Mutations at an antibody interface with the regulator of nucleoside diphosphate kinase

A protein surface made mostly of strands and loops, rich in polar side chains and exposed backbone, is already well satisfied by water. A binder must replace the hydrogen bonds it displaces while finding nonpolar surface to bury. This was the problem posed by a site on the regulator of nucleoside diphosphate kinase from Sphingobacteriaceae, and the binder was an antibody Fv.

Target sequence: MNTQPLIVIQRELDILKRYLQESILTDLNKKNLSSQLASAKVVNEDELPADAIGLNSLVHVQECQSGQNFIFQIVLPAMADVRKKRVSVFAPIAIALLGYRKGSSASWEMPGGVQEFEILKVSKIALEQEV

Starting antibody: VH: QVQLVQSGAEVKKPGASVKVSCKAFGYTFTDYAIHWVRQAPGQGLEWVGWITGFDGNTKYAQKFQGRVTMTRDTSISTAYMELSRLRSDDTAVYYCARVQFDLWGRRSEVWGQGTMVTVSS VL: DIQMTQSPSSVSASVGDRVTIACRASQDISNNLNWYQQRPGKAPQLLIYAATSLQSGVPSRFSGSGSGTDFTLTINSLQPEDFATYYCQQSYSTPSTFGGGTKLEIK

Computed backbone of the complex, before any changes:
Amino acid sequence: MNTQPLIVIQRELDILKRYLQESILTDLNKKNLSSQLASAKVVNEDELPADAIGLNSLVHVQECQSGQNFIFQIVLPAMADVRKKRVSVFAPIAIALLGYRKGSSASWEMPGGVQEFEILKVSKIALEQEV
Amino acid sequence: QVQLVQSGAEVKKPGASVKVSCKAFGYTFTDYAIHWVRQAPGQGLEWVGWITGFDGNTKYAQKFQGRVTMTRDTSISTAYMELSRLRSDDTAVYYCARVQFDLWGRRSEVWGQGTMVTVSS
Amino acid sequence: DIQMTQSPSSVSASVGDRVTIACRASQDISNNLNWYQQRPGKAPQLLIYAATSLQSGVPSRFSGSGSGTDFTLTINSLQPEDFATYYCQQSYSTPSTFGGGTKLEIK
């Protein structure tokens, strides 16, 4: 019910806007993303909260109905690597999470149905320091 | 190779408690939750609740709230379900299952063999 | 809680017959619907997930259809080993709930 505005820098805002404009989206995903973009707070990089998800964030999420946990880093497509748990910023799960903060939940409709993720931890680390 | 192995059958009197174990093999226990589902003789499947392997978070069906406790021991990849103040209508086979999630949704591909719990005077 | 209503509660059919089993959700669950087969004395086994997707190793005579609130499991050309009870399950929200089951008896 009560949703907090996304907090992003301009780069992530542009990614989300392009995704909305250029992707084939379900009605639910289109409505949610449009609403989130309309209320998004755009900040400078040095003003971005440490727990806001953006490019290079290491995120830990839990899928709310199964209890399954995922830890991965959001990266540019050229750096994506499944073996290193690096997920492209253009992947559906990354799009669903950009701009959200620790302690909130994001919902996204996937081919297998609507999925809800609780954001348990967010941090930023250099790629070579990933644990 | 993914497998769930449950403890053996139990016979209990009304008012007692039972604790069923579910040991996991062949996967990273802390990545998944263990779900518990029961089935009374001749009846359908009823979801009891789940416990996450990672942080031990639990969710229980309203019917069992206050009588069920789920725990886990990550060092031996084992989940437990304890049901207290047993009644004769708690007589059922209790299954554990690992629910997996991906782009294709949530589903239970792996089930334990079941544990018969009989509650009788 | 999302209520799952499954029909019929039992069906008697012959080898070679086509059988359909219906499942209705009390609210829109998109395609978050699974089908399980349970043989006597055994744990349930996944047949169909995401309403229409066949689990690996499941014979192609099984198929699922539907979305939203109304779903169907179809078994084309029944075989003797299909004697079992079938359950639908919504996986849309917690608590995950099952239909009441359909017992398939082969004559």
């Amino acid at each position: 019910m009560n949703t907090q505005p996304l907090i992003v820098i301009q780069r992530e805002l542009d990614i989300l806007k392009r995704y909305l404009q250029e992707s084939i989206l379900t009605d639910l995903n289109k409505k949610n993303l449009s609403s989130q973009l309309a209320s998004a707070k755009v900040v400078n990089e040095d003003e971005l909260p440490a727990d806001a998800i953006g490019l290079n964030s290491l995120v830990h999420v839990q899928e709310c109905q199964s209890g399954q946990n995922f830890i991965f880093q959001i990266v540019l497509p050229a750096m994506a690597d499944v073996r290193k748990k690096r997920v492209s910023v253009f992947a559906p799960i990354a799009i669903a999470l950009l701009g959200y903060r620790k302690g909130s939940s994001a919902s996204w409709e996937m081919p297998g149905g609507v999925q809800e993720f609780e954001i348990l931890k967010v941090s930023k680390i250099a790629l070579e320091q990933e644990v | 190779q993914v497998q769930l192995v449950q403890s053996g059958a139990e016979v209990k009197k009304p008012g007692a408690s039972v604790k069923v174990s579910c040991k996991a093999f062949g996967y990273t226990f802390t990545d998944y939750a263990i779900h518990w589902v029961r089935q009374a003789p001749g009846q359908g499947l009823e979801w009891v609740g789940w416990i996450t392997g990672f942080d031990g978070n639990t969710k229980y069906a309203q019917k069992f709230q206050g009588r069920v406790t789920m725990t886990r021991d990550t060092s031996i990849s084992t989940a437990y379900m304890e049901l207290s103040r047993l009644r004769s209508d708690d007589t059922a086979v209790y299954y554990c299952a690992r629910v997996q999630f991906d782009l294709w949704g949530r589903r239970s591909e792996v089930w334990g063999q079941g544990t018969m719990v009989t509650v009788s005077s | 809680d999302i209520q799952m209503t499954q029909s019929p509660s039992s069906v008697s059919a012959s080898v070679g017959d086509r059988v359909t089993i219906a499942c209705r959700a009390s609210q829109d669950i998109s395609n978050n619907l699974n089908w399980y087969q349970q043989r006597p004395g055994k744990a349930p086994q996944l047949l169909i997930y995401a309403a229409t997707s066949l689990q690996s190793g499941v014979p192609s005579r099984f198929s699922g259809s539907g979305s939203g609130t109304d779903f169907t499991l179809t078994i084309n050309s029944l075989q003797p080993e299909d004697f079992a009870t079938y359950y639908c399950q919504q996986s849309y929200s917690t608590p995950s709930t099952f239909g009441g089951g359909t017992k398939l008896e082969i004559k």

All structures and binding effects reported here were predicted by a model, and none was measured. Antibody residues are marked heavy or light, and the residues they contact belong to the target. Numbering runs sequentially along each chain and follows no antibody convention. Each step was built on and compared with the template, meaning the best design up to that point.

Step 1. Glutamine was put in place of heavy Asn57 and phenylalanine in place of heavy Lys59, both in CDR-H2. The asparagine had grazed target Gln62, and the lysine had hydrogen-bonded to the backbone of Cys64. The pair scored far below the starting design, which remained the template. No reliable complex was obtained. Phenylalanine cannot donate the lysine's hydrogen bond, but either mutation could have been responsible.

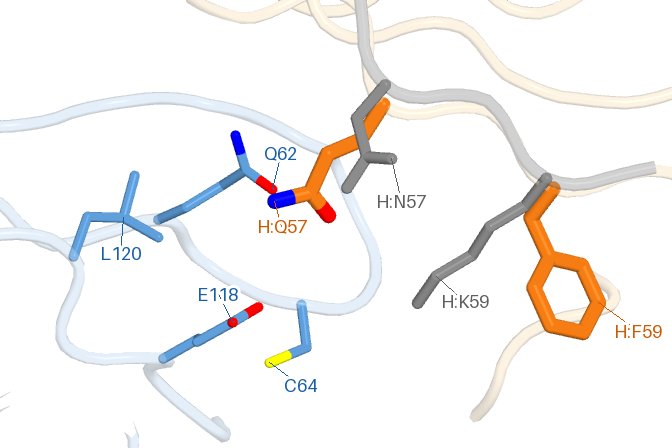
Glutamine and phenylalanine in place of heavy Asn57 and Lys59, overlaid on the template's pose near target Gln62, Cys64, Glu118 and Leu120, with old side chains gray, new ones orange and target residues blue. In every panel, a dashed line is a polar contact in that particular model; the text counts only contacts that most of the models share.

Step 2. Serine was tested in place of heavy Phe54, whose ring lay against target His60 and Asn69. This CDR-H2 mutation was predicted to be severely damaging, and the antibody could no longer be placed with confidence. Serine is small and polar, so loss of the ring's packing surface probably contributed.

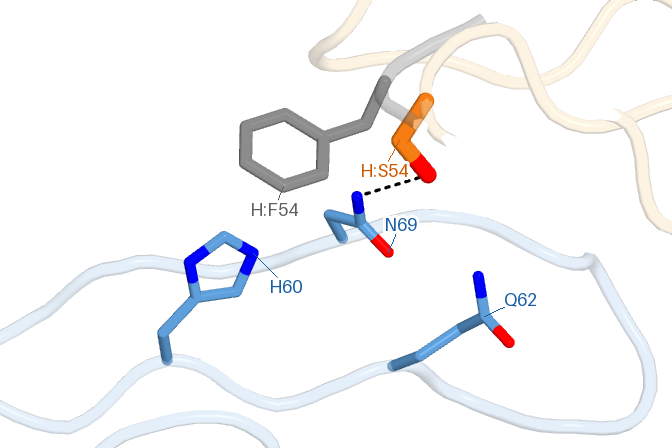
Serine in place of heavy Phe54, near target His60, Gln62 and Asn69.

Step 3. Threonine in place of heavy Asp102 in CDR-H3 was combined with glycine in place of light Ser91 in CDR-L3. The aspartate's backbone had hydrogen-bonded to target Gln115, while the serine had only brushed Gln65. The combination was computed to be unfavorable, and its binding geometry was uncertain. Neither old side chain had made much contact, so altered loop shape or flexibility was one possible cause.

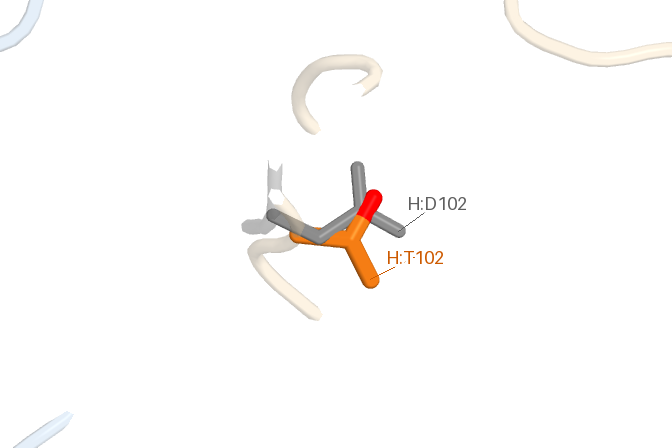
Threonine in place of heavy Asp102, with no target residue close enough to draw.

Step 4. Tyrosine was introduced in place of heavy Arg106 in CDR-H3. The arginine had formed a salt bridge with target Glu63, rested against Glu63, Gln65 and Ser66, and hydrogen-bonded to the Val114 backbone. The variant scored far below the template and gave no dependable structure of the complex. A rigid, neutral ring presumably could not replace a flexible cation that paired with a carboxylate and also reached the backbone.

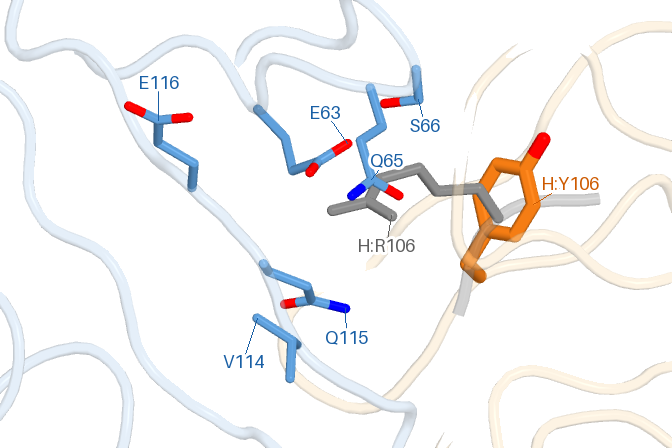
Tyrosine in place of heavy Arg106, near target Glu63, Gln65, Ser66 and Val114.

Step 5. Valine was put in place of light Asn31, a CDR-L1 residue hydrogen-bonded to the backbone of target Pro111. The mutation was predicted to be tolerated but offered no gain and was not kept. Valine packed against Gly112, which may have offset the lost bond.

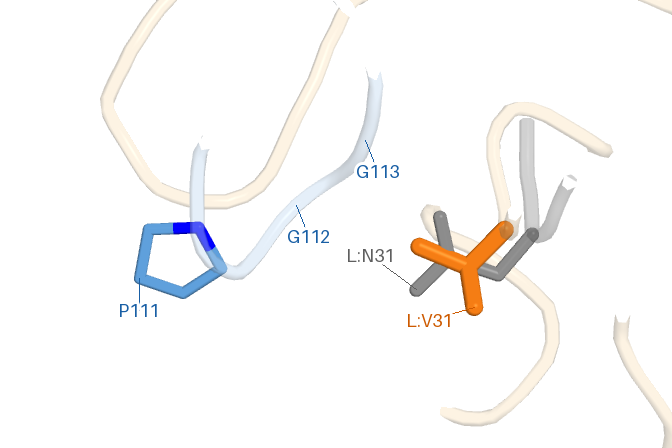
Valine in place of light Asn31, beside target Pro111, Gly112 and Gly113.

Step 6. Leucine was tested in place of heavy Thr30 in CDR-H1, which had marginal contact with target Asn69. The variant scored about level with the template and was set aside. Leucine likewise only skimmed Asn69, suggesting that it found little to bury. Elsewhere, heavy Asn57 gained a hydrogen bond to Gln62 without evident benefit.

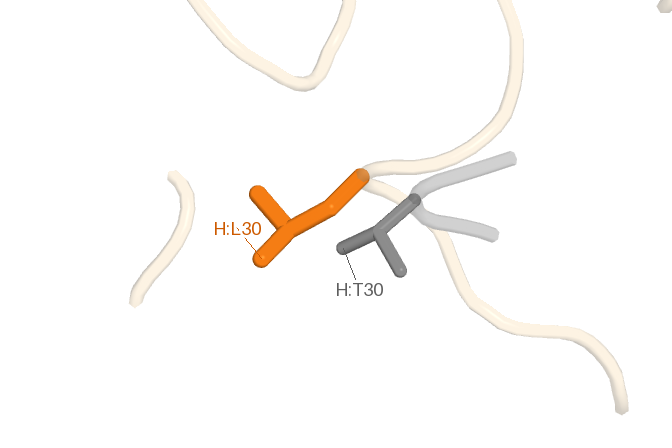
Leucine in place of heavy Thr30, with no target residue near enough to show.

Step 7. Arginines were introduced in place of heavy Phe54, which had packed against target His60 and Asn69, and light Ser93 in CDR-L3, which had scarcely met Gln65. The pair was computed to be strongly unfavorable, with no well-defined binding mode. Exchanging the ring for a charged chain may have cost the same packing as in step 2, although the light-chain mutation could also have contributed.

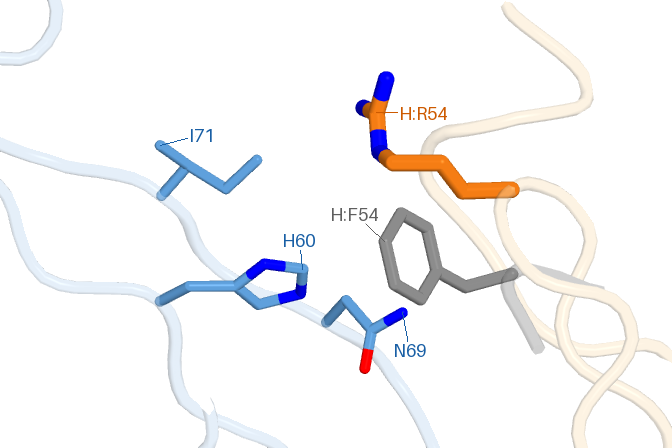
Arginine in place of heavy Phe54, near target His60, Asn69 and Ile71.

Step 8. Asparagine in place of heavy Asp31 in CDR-H1 was paired with tyrosine in place of light Ser30 in CDR-L1. The aspartate had shared a backbone-to-backbone hydrogen bond with target Asn69, and the serine had hydrogen-bonded to Glu109. The pair was predicted to be advantageous, and both mutations entered the template. Heavy Asn31 kept the backbone bond, while light Tyr30 lay over Gly112 and Gly113. Elsewhere, heavy Phe54 reached Leu120, heavy Asp55 bonded to Gln62 and light Tyr92 met Gly113, while heavy Thr52, Lys59 and Asp102 lost contacts. Glycines leave backbone open to an aromatic ring, a plausible source of the gain, but neither mutation was tested alone.

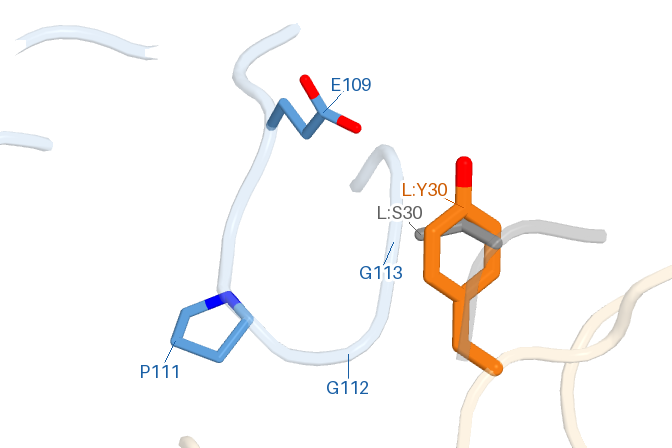
Tyrosine in place of light Ser30, near target Glu109, Pro111, Gly112 and Gly113.

Step 9. Tyrosine was put in place of heavy Phe54, which now touched target His60, Asn69 and Leu120. The variant scored far below the template and could not be positioned reliably. The mutation added only a hydroxyl group, and no contacts were available to explain so large an effect.

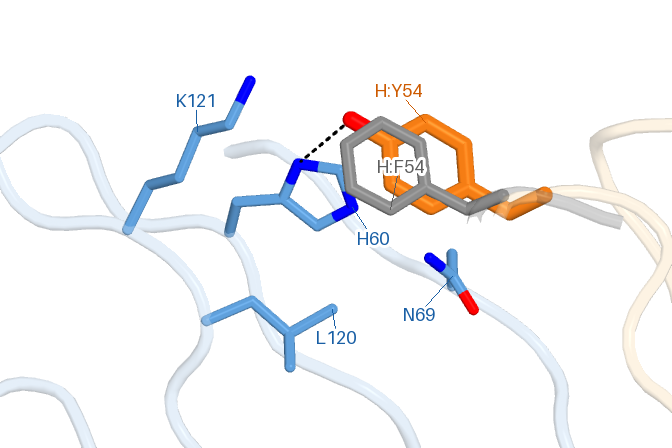
Tyrosine in place of heavy Phe54, near target His60, Asn69, Leu120 and Lys121.

Step 10. Tyrosine in place of heavy Phe54 was next combined with leucine in place of heavy Trp104 in CDR-H3. The phenylalanine had the same three partners, and the tryptophan had no persistent target contact in this template. The pair was computed to be favorable, and both mutations were carried forward. Heavy Tyr54 retained the packing against His60, Asn69 and Leu120, heavy Leu104 made no stable contact, and heavy Phe101 gained contact with Ser66. Leucine was the only difference from step 9, so it mattered in this background, perhaps through the conformation of CDR-H3.

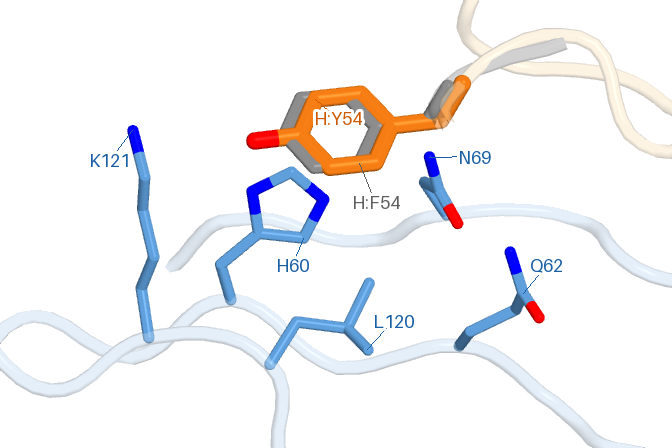
Tyrosine in place of heavy Phe54, near target His60, Gln62, Asn69 and Leu120.

Step 11. Methionine was tested in place of heavy Phe101, with glutamine in place of heavy Arg106, both in CDR-H3. The phenylalanine had nestled among target Glu63, Ser66, Gln68, Phe70, Gln115 and Phe117, with its backbone bonded to Gln68. The arginine had paired with Glu63 and leaned on Gln65 and Ser66. Together the mutations were predicted to be highly damaging, and no trustworthy complex emerged. Losing an enclosed ring and a salt bridge at once was the likely cause, though their shares could not be separated.

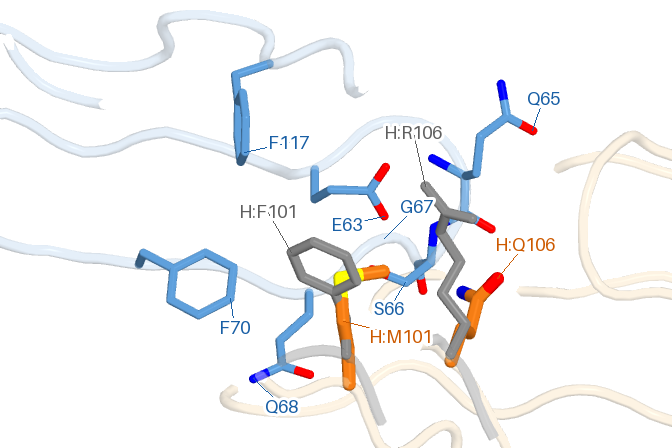
Methionine and glutamine in place of heavy Phe101 and Arg106, overlaid on the template's pose near target Glu63, Ser66, Gln68, Phe70 and Phe117.

Step 12. Glutamate was introduced in place of heavy Gln100, a CDR-H3 residue in slight contact with target Gln68. The variant scored above the template and replaced it. Glutamate still only grazed Gln68, but the antibody shifted on the target. Heavy His35 packed against Ser66 and bonded to its backbone, and heavy Trp50 bonded to the Gln65 backbone. In exchange, heavy Tyr54 left Leu120, heavy Asp55 left Gln62 and heavy Phe101 left Glu63. The added charge therefore seemed to act indirectly, by changing how the antibody sat on the target loop containing Gln65 and Ser66.

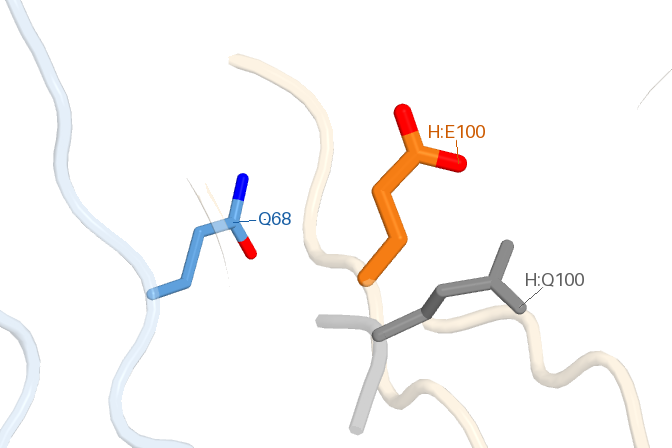
Glutamate in place of heavy Gln100, beside target Gln68.

Step 13. Glutamine in place of heavy Gly105 in CDR-H3 was paired with isoleucine in place of light Asn32 in CDR-L1. The glycine had made a backbone-to-backbone hydrogen bond with target Gly112. The asparagine had rested on Gly113 and Val114 and bonded to the latter's backbone. The pair was computed to be very unfavorable, and the bound arrangement was unresolved. Isoleucine lacks the hydrogen-bonding amide, and glutamine may have crowded a close backbone approach, so either could have been at fault.

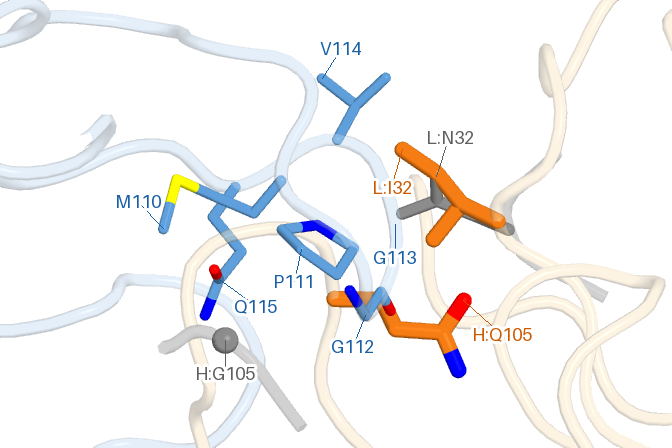
Glutamine in place of heavy Gly105 and isoleucine in place of light Asn32, overlaid on the template's pose near target Met110 through Gln115.

Step 14. Two starting residues were restored, aspartate in place of heavy Asn31 and tryptophan in place of heavy Leu104. The asparagine had held the backbone bond to target Asn69, and the leucine had brushed Met110 and Pro111. The reversion was predicted to be tolerated, with no advantage, and the template was unchanged. The backbone bond persisted, and tryptophan made only glancing contact with Val82, Met110, Pro111 and Gly112. Heavy Tyr54 thus coexisted with tryptophan here, suggesting that the penalty in step 9 depended on the surrounding sequence.

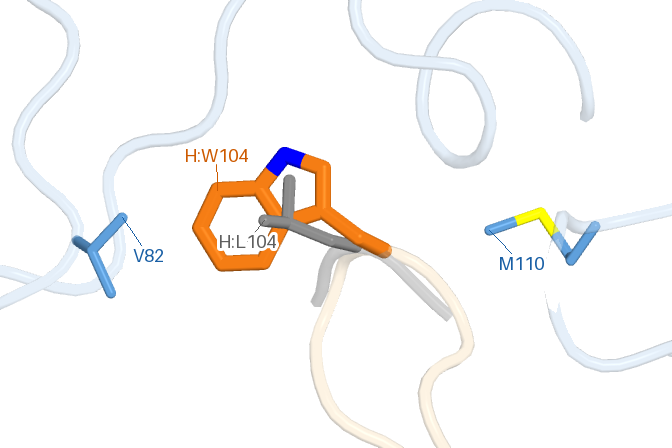
Tryptophan in place of heavy Leu104, near target Val82 and Met110.

Step 15. Aspartate was again put in place of heavy Asn31, the backbone partner of target Asn69, now with arginine in place of heavy Leu104, which had skimmed Met110 and Pro111. This variant scored below the template. The backbone bond survived, but arginine found no lasting partner and the antibody moved. Heavy His35 and Trp50 lost the contacts acquired in step 12, while heavy Thr30, Tyr54 and Asp55 gained contacts with Asn69, Leu120 and Gln62, respectively. Comparison with step 14 implicated the arginine, whose charge may have suited the nonpolar neighborhood poorly.

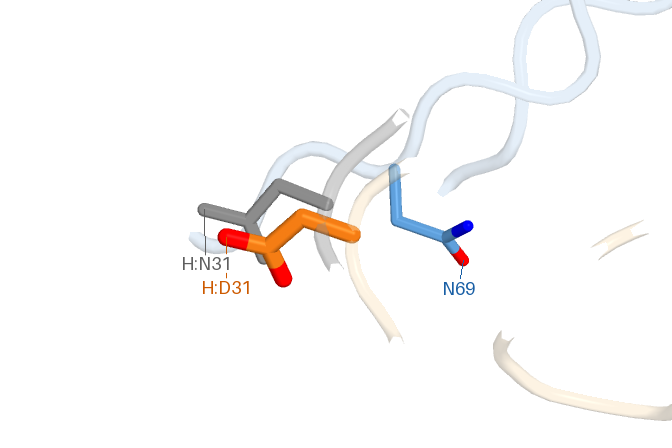
Aspartate in place of heavy Asn31, beside target Asn69.

Step 16. Threonine was tested in place of light Ser91, which had only just reached target Gln65. The mutation was computed to be neutral and was not retained. Threonine packed against Gln65, but the surface added by one methyl group was apparently too small to matter.

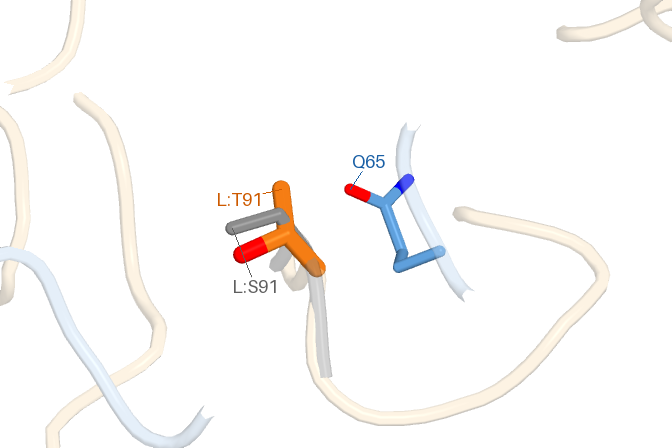
Threonine in place of light Ser91, beside target Gln65.

Step 17. Asparagine in place of heavy Thr52 in CDR-H2 was combined with isoleucine in place of heavy Leu103 in CDR-H3. The threonine had grazed target Gln62 and Gly67, and the leucine had packed against Phe70 and Val87. The pair scored about level with the template and was not adopted. Asparagine hydrogen-bonded to Asn69 and the Gly67 backbone, whereas isoleucine made only faint contact with Val82 and Val87. A polar gain may have cancelled a packing loss.

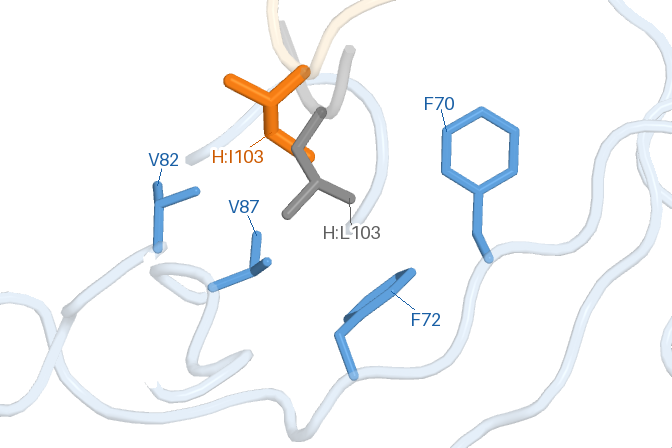
Isoleucine in place of heavy Leu103, near target Phe70, Phe72, Val82 and Val87.

The best design was the template from step 12, which scored far above the start and had a confidently predicted interface. It carried heavy Asn31, Tyr54, Glu100 and Leu104, together with light Tyr30.

Final antibody: VH: QVQLVQSGAEVKKPGASVKVSCKAFGYTFTNYAIHWVRQAPGQGLEWVGWITGYDGNTKYAQKFQGRVTMTRDTSISTAYMELSRLRSDDTAVYYCARVEFDLLGRRSEVWGQGTMVTVSS VL: DIQMTQSPSSVSASVGDRVTIACRASQDIYNNLNWYQQRPGKAPQLLIYAATSLQSGVPSRFSGSGSGTDFTLTINSLQPEDFATYYCQQSYSTPSTFGGGTKLEIK

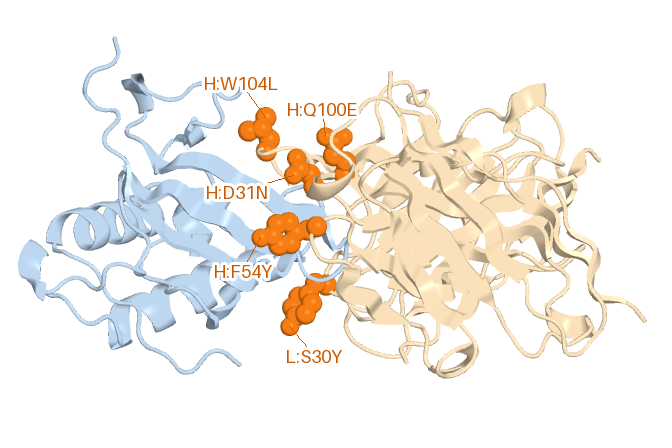
The whole final complex, with the target pale blue, the antibody pale orange and the side chains that differ from the start shown as orange spheres.

Overall, the predictions favored a binder that met exposed target backbone with hydrogen bonds and flanked those bonds with aromatic rings. Along target Cys64 to Asn69, the side chains of heavy Lys59, Trp50 and His35 supplied such bonds, supported by light Thr94 and the backbone of heavy residue 31, which bonded as either aspartate or asparagine. Along target Gly112 to Val114, the favored arrangement had glycine at heavy 105, an amide at light 32 and tyrosines at light 30 and 92. Further packing came from heavy Phe101, from aliphatic heavy Leu103 against Phe70 and Val87, and from a ring at heavy 54 against His60 and Asn69. Arginine was favored at heavy 106, although its earlier salt bridge to Glu63 was not among the final contacts.

The predictions disfavored serine at heavy 54, tyrosine at heavy 106 and arginine at heavy 104, as well as the paired mutations that removed heavy Lys59, Phe101, Asp102 or Gly105, or light Asn32. They favored glutamate at heavy 100 despite its slight contact, and accepted tyrosine at heavy 54 only in some backgrounds, so each mutation was best judged within the whole interface.